The surface that this miniprotein binder covers on its target, a putative metal-binding protein from Actinomycetes, is made of short strands, the loops beside them and a proline-rich C-terminal tail. It is largely basic, with nonpolar side chains lying among the arginines and lysines.

Target sequence: MPLLVCQTCPRYDPVHTGSFGRGLDAALVAHPDVRVRRVQCLGGCPDDGVVAVDGIGKARVRFTGLSPDDADAIVVAARAHSGSVSGAPDDWEIPSALTDRLSAVTYKRPPA

Starting binder: SPPYKSLDDMREDVVIYSQDKEGYEEFRNYLKKVGSKVAKILIKILDIAYKKYKNGKPKLSKKEFKALYNKYKN

Structure prediction before any mutation:
Amino acid sequence: MPLLVCQTCPRYDPVHTGSFGRGLDAALVAHPDVRVRRVQCLGGCPDDGVVAVDGIGKARVRFTGLSPDDADAIVVAARAHSGSVSGAPDDWEIPSALTDRLSAVTYKRPPA
Amino acid sequence: SPPYKSLDDMREDVVIYSQDKEGYEEFRNYLKKVGSKVAKILIKILDIAYKKYKNGKPKLSKKEFKALYNKYKN
């Protein structure tokens, strides 16, 4: 159950690189069951503050336009996604706070 | 999960899971269990991507990934 957190948000300023991810990490200290993987870029421009809920063999669901204040909703999403079989948005309940920020779904099963 | 929709989606996983040893090993083991023709191709590309990461080289571009995929597909 990795929660993927954009390492480079906001994307243009090296002085600000990773401030979203660091803020979210601080908020996630209370939730050690949520495994965080920092990644350099998840896409989702132009909206900064990008995370994805992910799992090997499960669909990856990306949310954009987030801030560390969304941490509770992000944790709920990560747990719900982890509990689902497929990870697809129709297989788990996306928290209402995040439904309008869903920006991409990546399906991940290799063909036979 | 439903199958990958595109080569770009496959590349995204390869890039994401080649950025540390733990991610690399987990994804590689999963692909080995799947064992399909595509999974075997992806293992070869994942090994290249992980070596690039260990050597501090740039991540696979879309063009590089497509070239490797077509090379190993044939």

The binder's N-terminal loop runs along target residues Y107 to P110. Its first helix faces target L4, D54, R60 and K108, its second meets R35 and I56, and the start of its third rests on P110 and P111. All structures here, and all verdicts on whether binding rises, falls or holds, are computed rather than measured. Substitutions are always in the binder, and each mutant is built on the best design so far, the incumbent.

The first mutant is S1→E/E12→D. Binder S1 lies against target K58 and hydrogen-bonds to K108 and R109, while E12, in the first helix, forms a salt bridge with R60 and a hydrogen bond with T106. Predicted binding is on par with that of the starting design, which remains the incumbent. E1 keeps the backbone bond to R109 and leans on that residue, but the shorter D12 only grazes R60. The salt bridge may be worth little, unless the other substitution masks its loss.

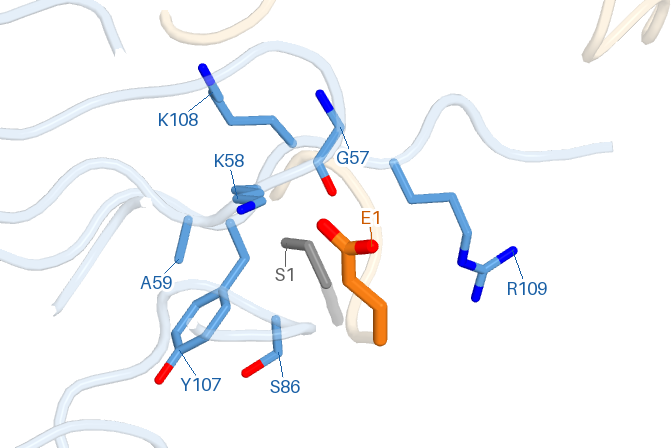
S1→E beside target K58, Y107, K108 and R109, with the old side chain gray, the new one orange and target residues blue. Dashes in these pictures mark polar contacts in a single prediction; the text follows the consensus of the predictions, so the two can differ.

P3→N alters the N-terminal loop, where the proline rests against target R109. The model has it binding the target more tightly, and it becomes the incumbent. N3 lies against P111 instead, and binder Y17 gains contact with target R37, although the first two binder residues lose some contacts. Removing the proline's rigid ring may let the loop settle more comfortably along the tail.

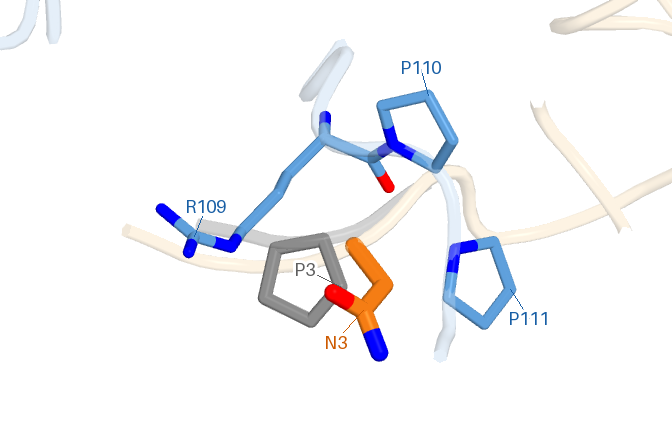
P3→N with target R109, P110 and P111.

E22→I/L31→F changes the second helix, where E22 forms a salt bridge with target R35 and L31 hardly reaches P110. The incumbent is predicted to be the better binder and is retained. F31 does pack against P110, but I22 merely brushes R35 and R37. The lost charge pair is a plausible cost, though the two substitutions cannot be judged separately.

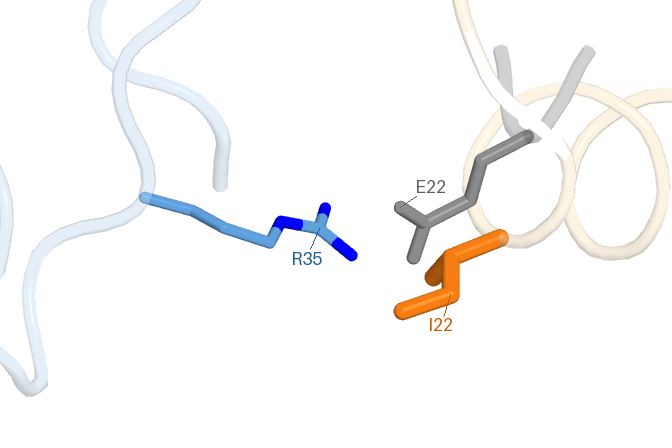
E22→I with target R35.

V34→Y enlarges a residue at the end of the second helix that sits against target P110. The predicted outcome is a gain of affinity, and the tyrosine is carried forward. Y34 keeps the proline contact and adds a hydrogen bond to R109, while binder S1, Y4 and S36 gain hydrogen bonds to the tail. A ring with a polar tip seems suited to a proline flanked by an arginine.

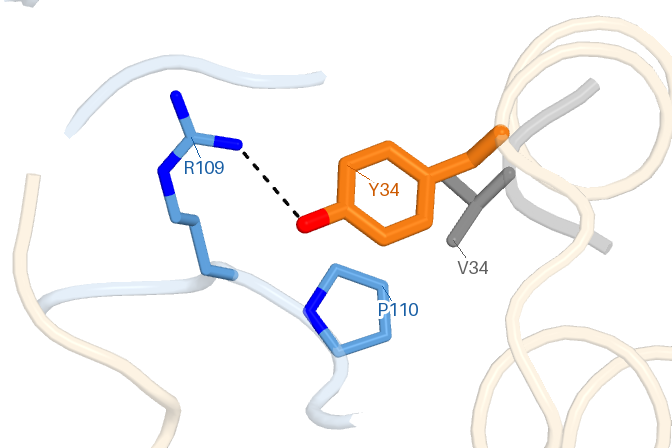
V34→Y with target R109 and P110.

L42→Y replaces a leucine in the binder's third helix that only skims target P110. With it, computed affinity falls, and the leucine stays. Y42 makes no lasting contact with the target, and binder P2 and N3 lose their hold on the tail. The larger ring may disturb the binder's own packing and so shift the N-terminal loop.

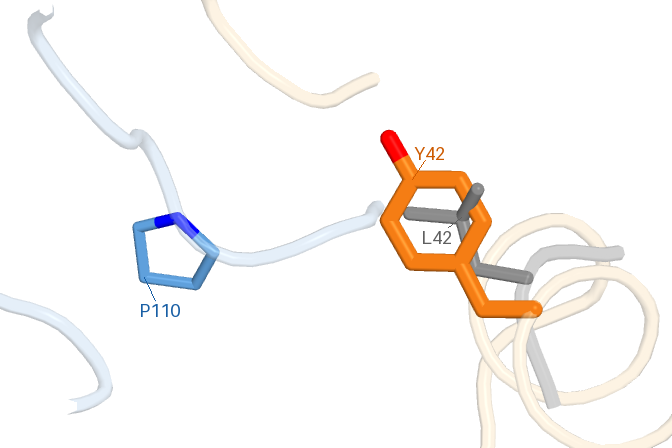
Binder L42→Y with target P110.

L42→Y/K59→A combines the same substitution with one at a binder loop lysine that lightly touches target Q40. This mutant's modelled binding is far weaker than the incumbent's, and it is dropped. Neither new residue engages the target steadily, and the N-terminal loop again loses contacts. Since L42→Y alone costs less, K59→A appears to add harm in this setting, more than its faint contact explains.

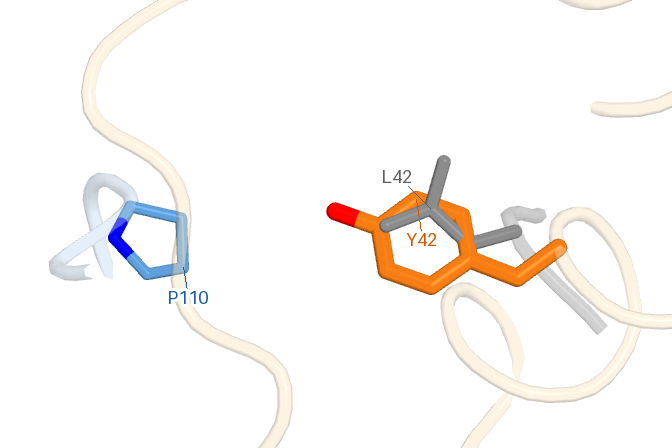
Binder L42→Y, from the double mutant, with target P110.

L31→P places a proline in the second helix, at the leucine that borders target P110. By prediction, this leaves the binder holding the target much less tightly, and it is not kept. P31 has no steady target contact, binder F27 parts from I56, and S1 and Y4 lose backbone bonds to the tail. Proline lacks the amide hydrogen that a helix needs, so a distorted helix is the likely cause.

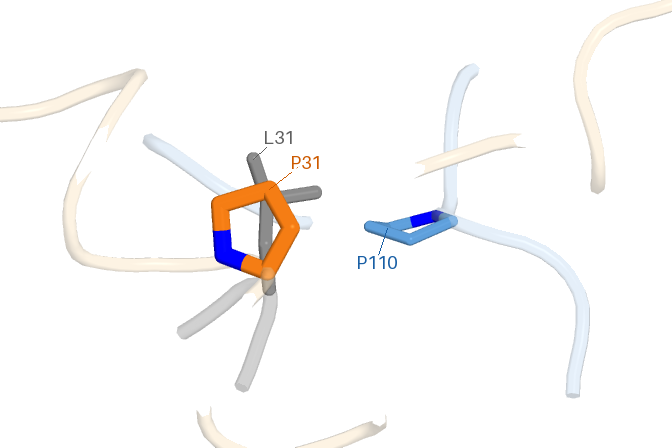
L31→P with target P110.

Y4→D/D9→L involves two interface residues. Binder Y4 packs against target K108, R109 and P110 and makes backbone hydrogen bonds with Y107 and R109, while D9, in the first helix, rests on T106. The incumbent is expected to outperform this mutant and stays in place. The binder shifts on the target, with D4 disengaged and L9 scarcely reaching T106. Losing the ring may release the loop, although D9→L could share the blame.

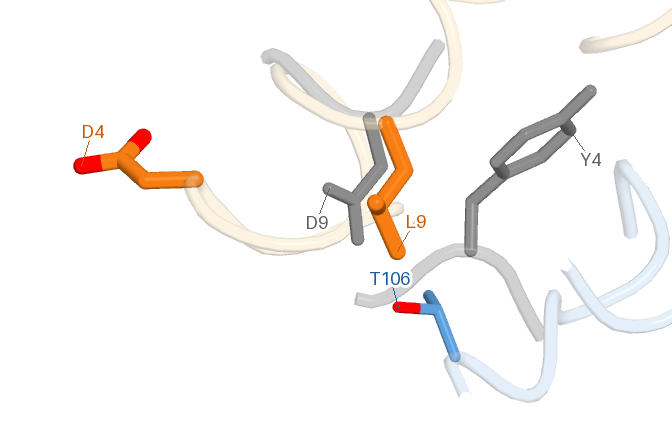
Y4→D/D9→L with target T106, the old binder superimposed on the new pose.

D20→E lengthens the acid that pairs with target R37 from the loop between the first two helices. The prediction is a loss of affinity, so aspartate is retained. E20 keeps the salt bridge and also packs against R37, but binder Y17 loses that arginine, and P2 and Y4 each lose a backbone bond to the tail. Accommodating the extra methylene may nudge the binder out of register.

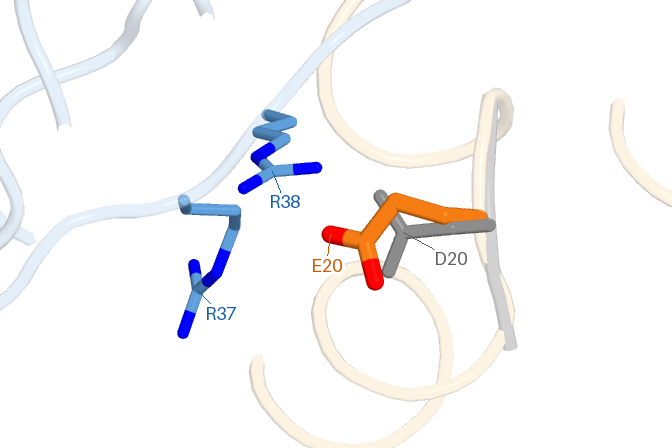
D20→E with target R37 and R38, the old binder superimposed on the new pose.

Y4→H puts a smaller, more polar ring in place of the tyrosine lying along target Y107 to P110. Predicted affinity drops steeply, and the incumbent stands. The mutant cannot be placed on the target with confidence, so its contacts are unknown. Histidine may simply offer too little surface to secure the loop.

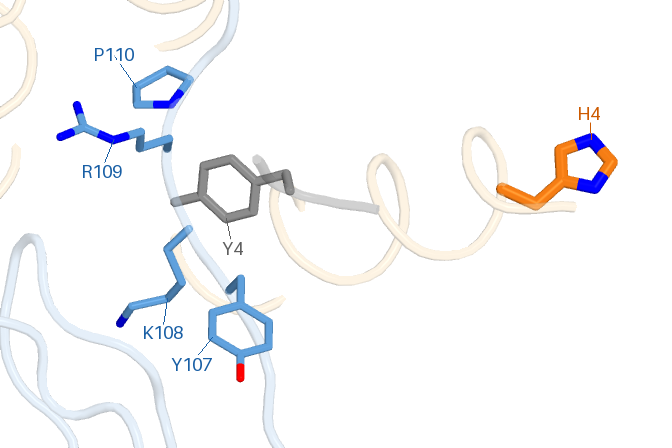
Y4→H with target Y107, K108, R109 and P110, the mutant superimposed on the earlier design's pose.

Y4→E sets an acid at the same position, where the tyrosine touches target K108, R109 and P110. Computed binding is weaker than the incumbent's, and the tyrosine stays. E4 finds no stable partner despite the basic residues in the tail, and binder S1 and P2 lose contacts too. Taken with aspartate and histidine, this suggests that the site rewards broad packing more than complementary charge.

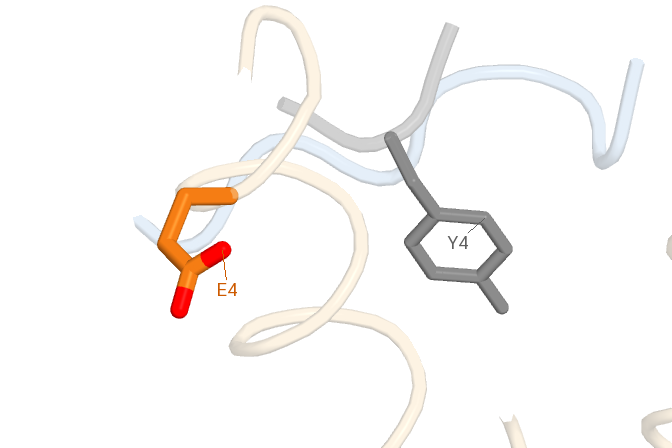
Y4→E, with the old binder superimposed on the new pose and no target residue near enough to be drawn.

D13→E extends an acid in the first helix that bridges target R60 and K108 while lying close to the like-charged D54. The mutant is predicted to bind far less tightly and is set aside. No reliable pose emerges, which leaves the reason uncertain. A longer side chain may fit poorly in this tight cluster of charges.

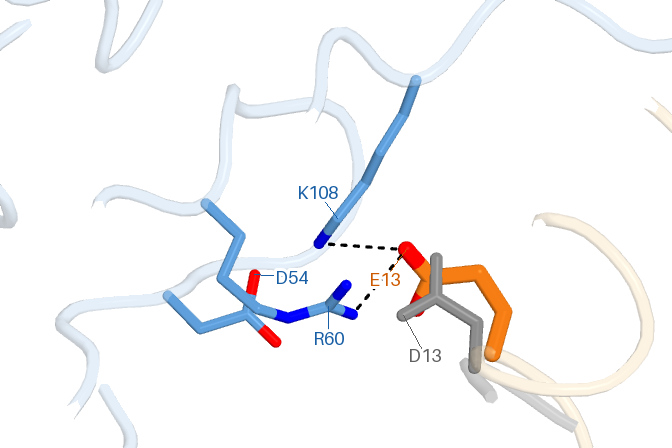
D13→E with target D54, R60 and K108.

E12→F exchanges the glutamate that packs and pairs with target R60 for an aromatic residue. In the prediction this mutant outperforms the incumbent, and so replaces it. F12 gives up the salt bridge but lies against target L4, L42 and R60. Covering two leucines and the arginine's flank is probably worth more than an exposed ion pair, which agrees with the tolerance of the earlier mutant containing E12→D.

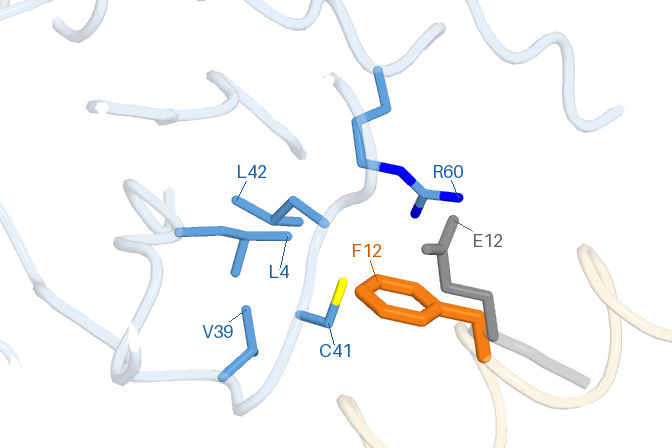
E12→F with target L4, V39, C41, L42 and R60.

P2→K/F27→M changes the binder proline that rests on target Y107 and bonds to the backbone of R109, along with the second-helix phenylalanine that covers I56. The computed result is a gain of affinity, and both substitutions are carried forward. K2 and M27 make the same contacts as their predecessors, and binder Y17 regains the touch on R37 that it lost with E12→F. The contacts do little to explain the gain, and neither substitution can be credited alone.

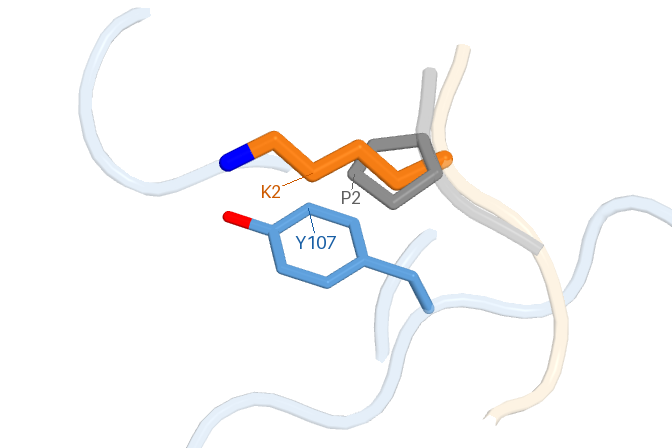
Binder P2→K with target Y107.

Y17→I replaces a first-helix tyrosine that packs against target P2, R37 and I56 and hydrogen-bonds to D54. Modelled affinity falls sharply, and the substitution is discarded. I17 reaches only R37, through packing and a backbone hydrogen bond, and binder I16 loses V39. Isoleucine has neither the length to span this patch nor a hydroxyl for D54, which probably accounts for the loss.

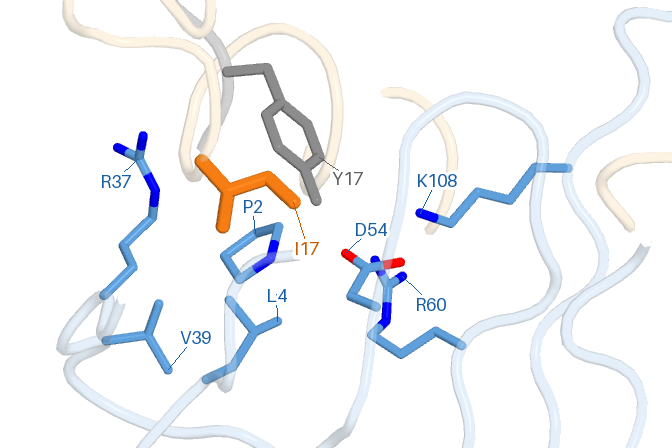
Y17→I with target P2, L4, R37, V39, D54, R60 and K108.

Y34→V restores the original valine where the tyrosine packs against target R109 and P110 and hydrogen-bonds to R109. Predicted binding is about equal to that of the incumbent, which keeps its place. V34 touches only P110 and several hydrogen bonds to the tail disappear, but binder Y30 and S36 pick up packing on P110 and A112. The tyrosine's earlier advantage thus seems to depend on the surrounding sequence.

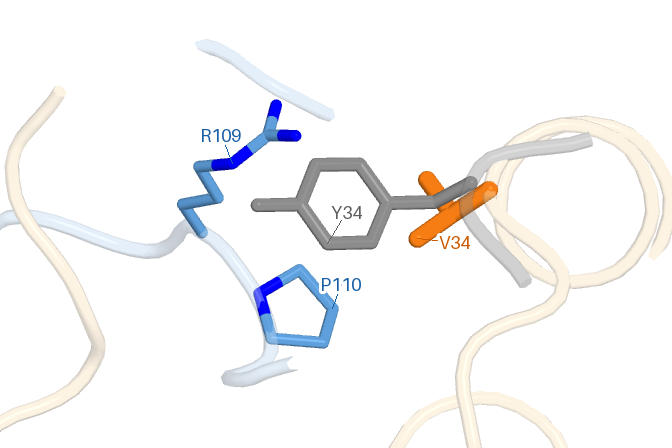
Y34→V with target R109 and P110.

D13→E is now made in the incumbent carrying K2, F12 and M27, where the aspartate still bridges target R60 and K108 beside D54. The mutant is predicted to bind far less tightly and is not adopted. This time a pose is obtained, and E13 keeps both salt bridges, while binder S1 and Y4 lose backbone bonds to the tail and D9 leaves T106. The longer acid may preserve its pairings only by displacing its neighbors.

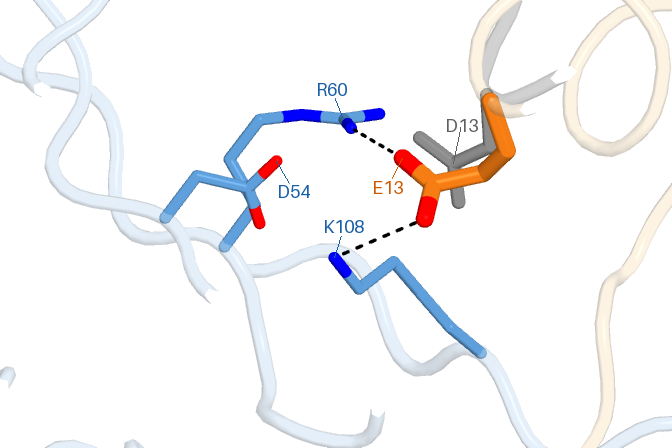
D13→E in the later background, with target D54, R60 and K108.

The best design overall carries P2→K/P3→N/E12→F/F27→M/V34→Y. It is predicted to bind far better than the starting design, and its interface is modelled with confidence.

Final binder: SKNYKSLDDMRFDVVIYSQDKEGYEEMRNYLKKYGSKVAKILIKILDIAYKKYKNGKPKLSKKEFKALYNKYKN

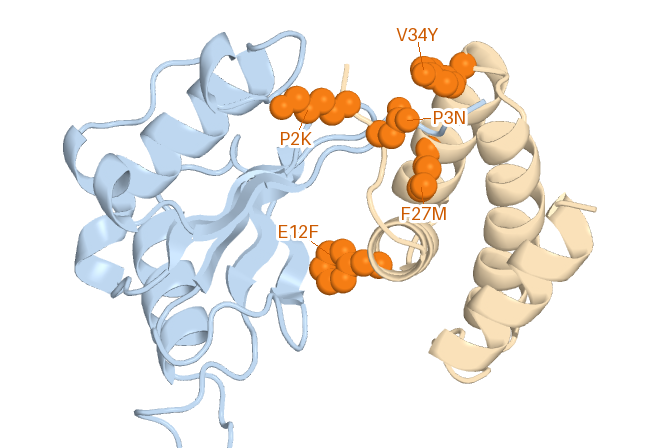
The whole final complex, with the target pale blue, the binder pale orange and the side chains that differ from the start as orange spheres.

For this target, the predictions favor a binder that runs backbone to backbone along Y107 to R109 and covers the nonpolar patches among the charges. Three aromatic binder residues stand out: Y4 against the tail, F12 against target L42 and R60, and Y17 spanning target P2, R37 and I56 with a hydrogen bond to D54. Short acids suit binder position 13, between R60 and K108, and position 20, beside R37, while E22 and E26 pair with R35. Asparagine is preferred to proline at position 3, K2 and M27 are supported only as a pair, and position 34 accepts tyrosine or valine against P110 in the final setting.

The predictions weigh against lengthening either of those aspartates, replacing Y4 with histidine or an acid, or trading Y17 for isoleucine. They also disfavor proline at binder position 31 and tyrosine at 42, where leucines that hardly meet the target probably support the residues that do.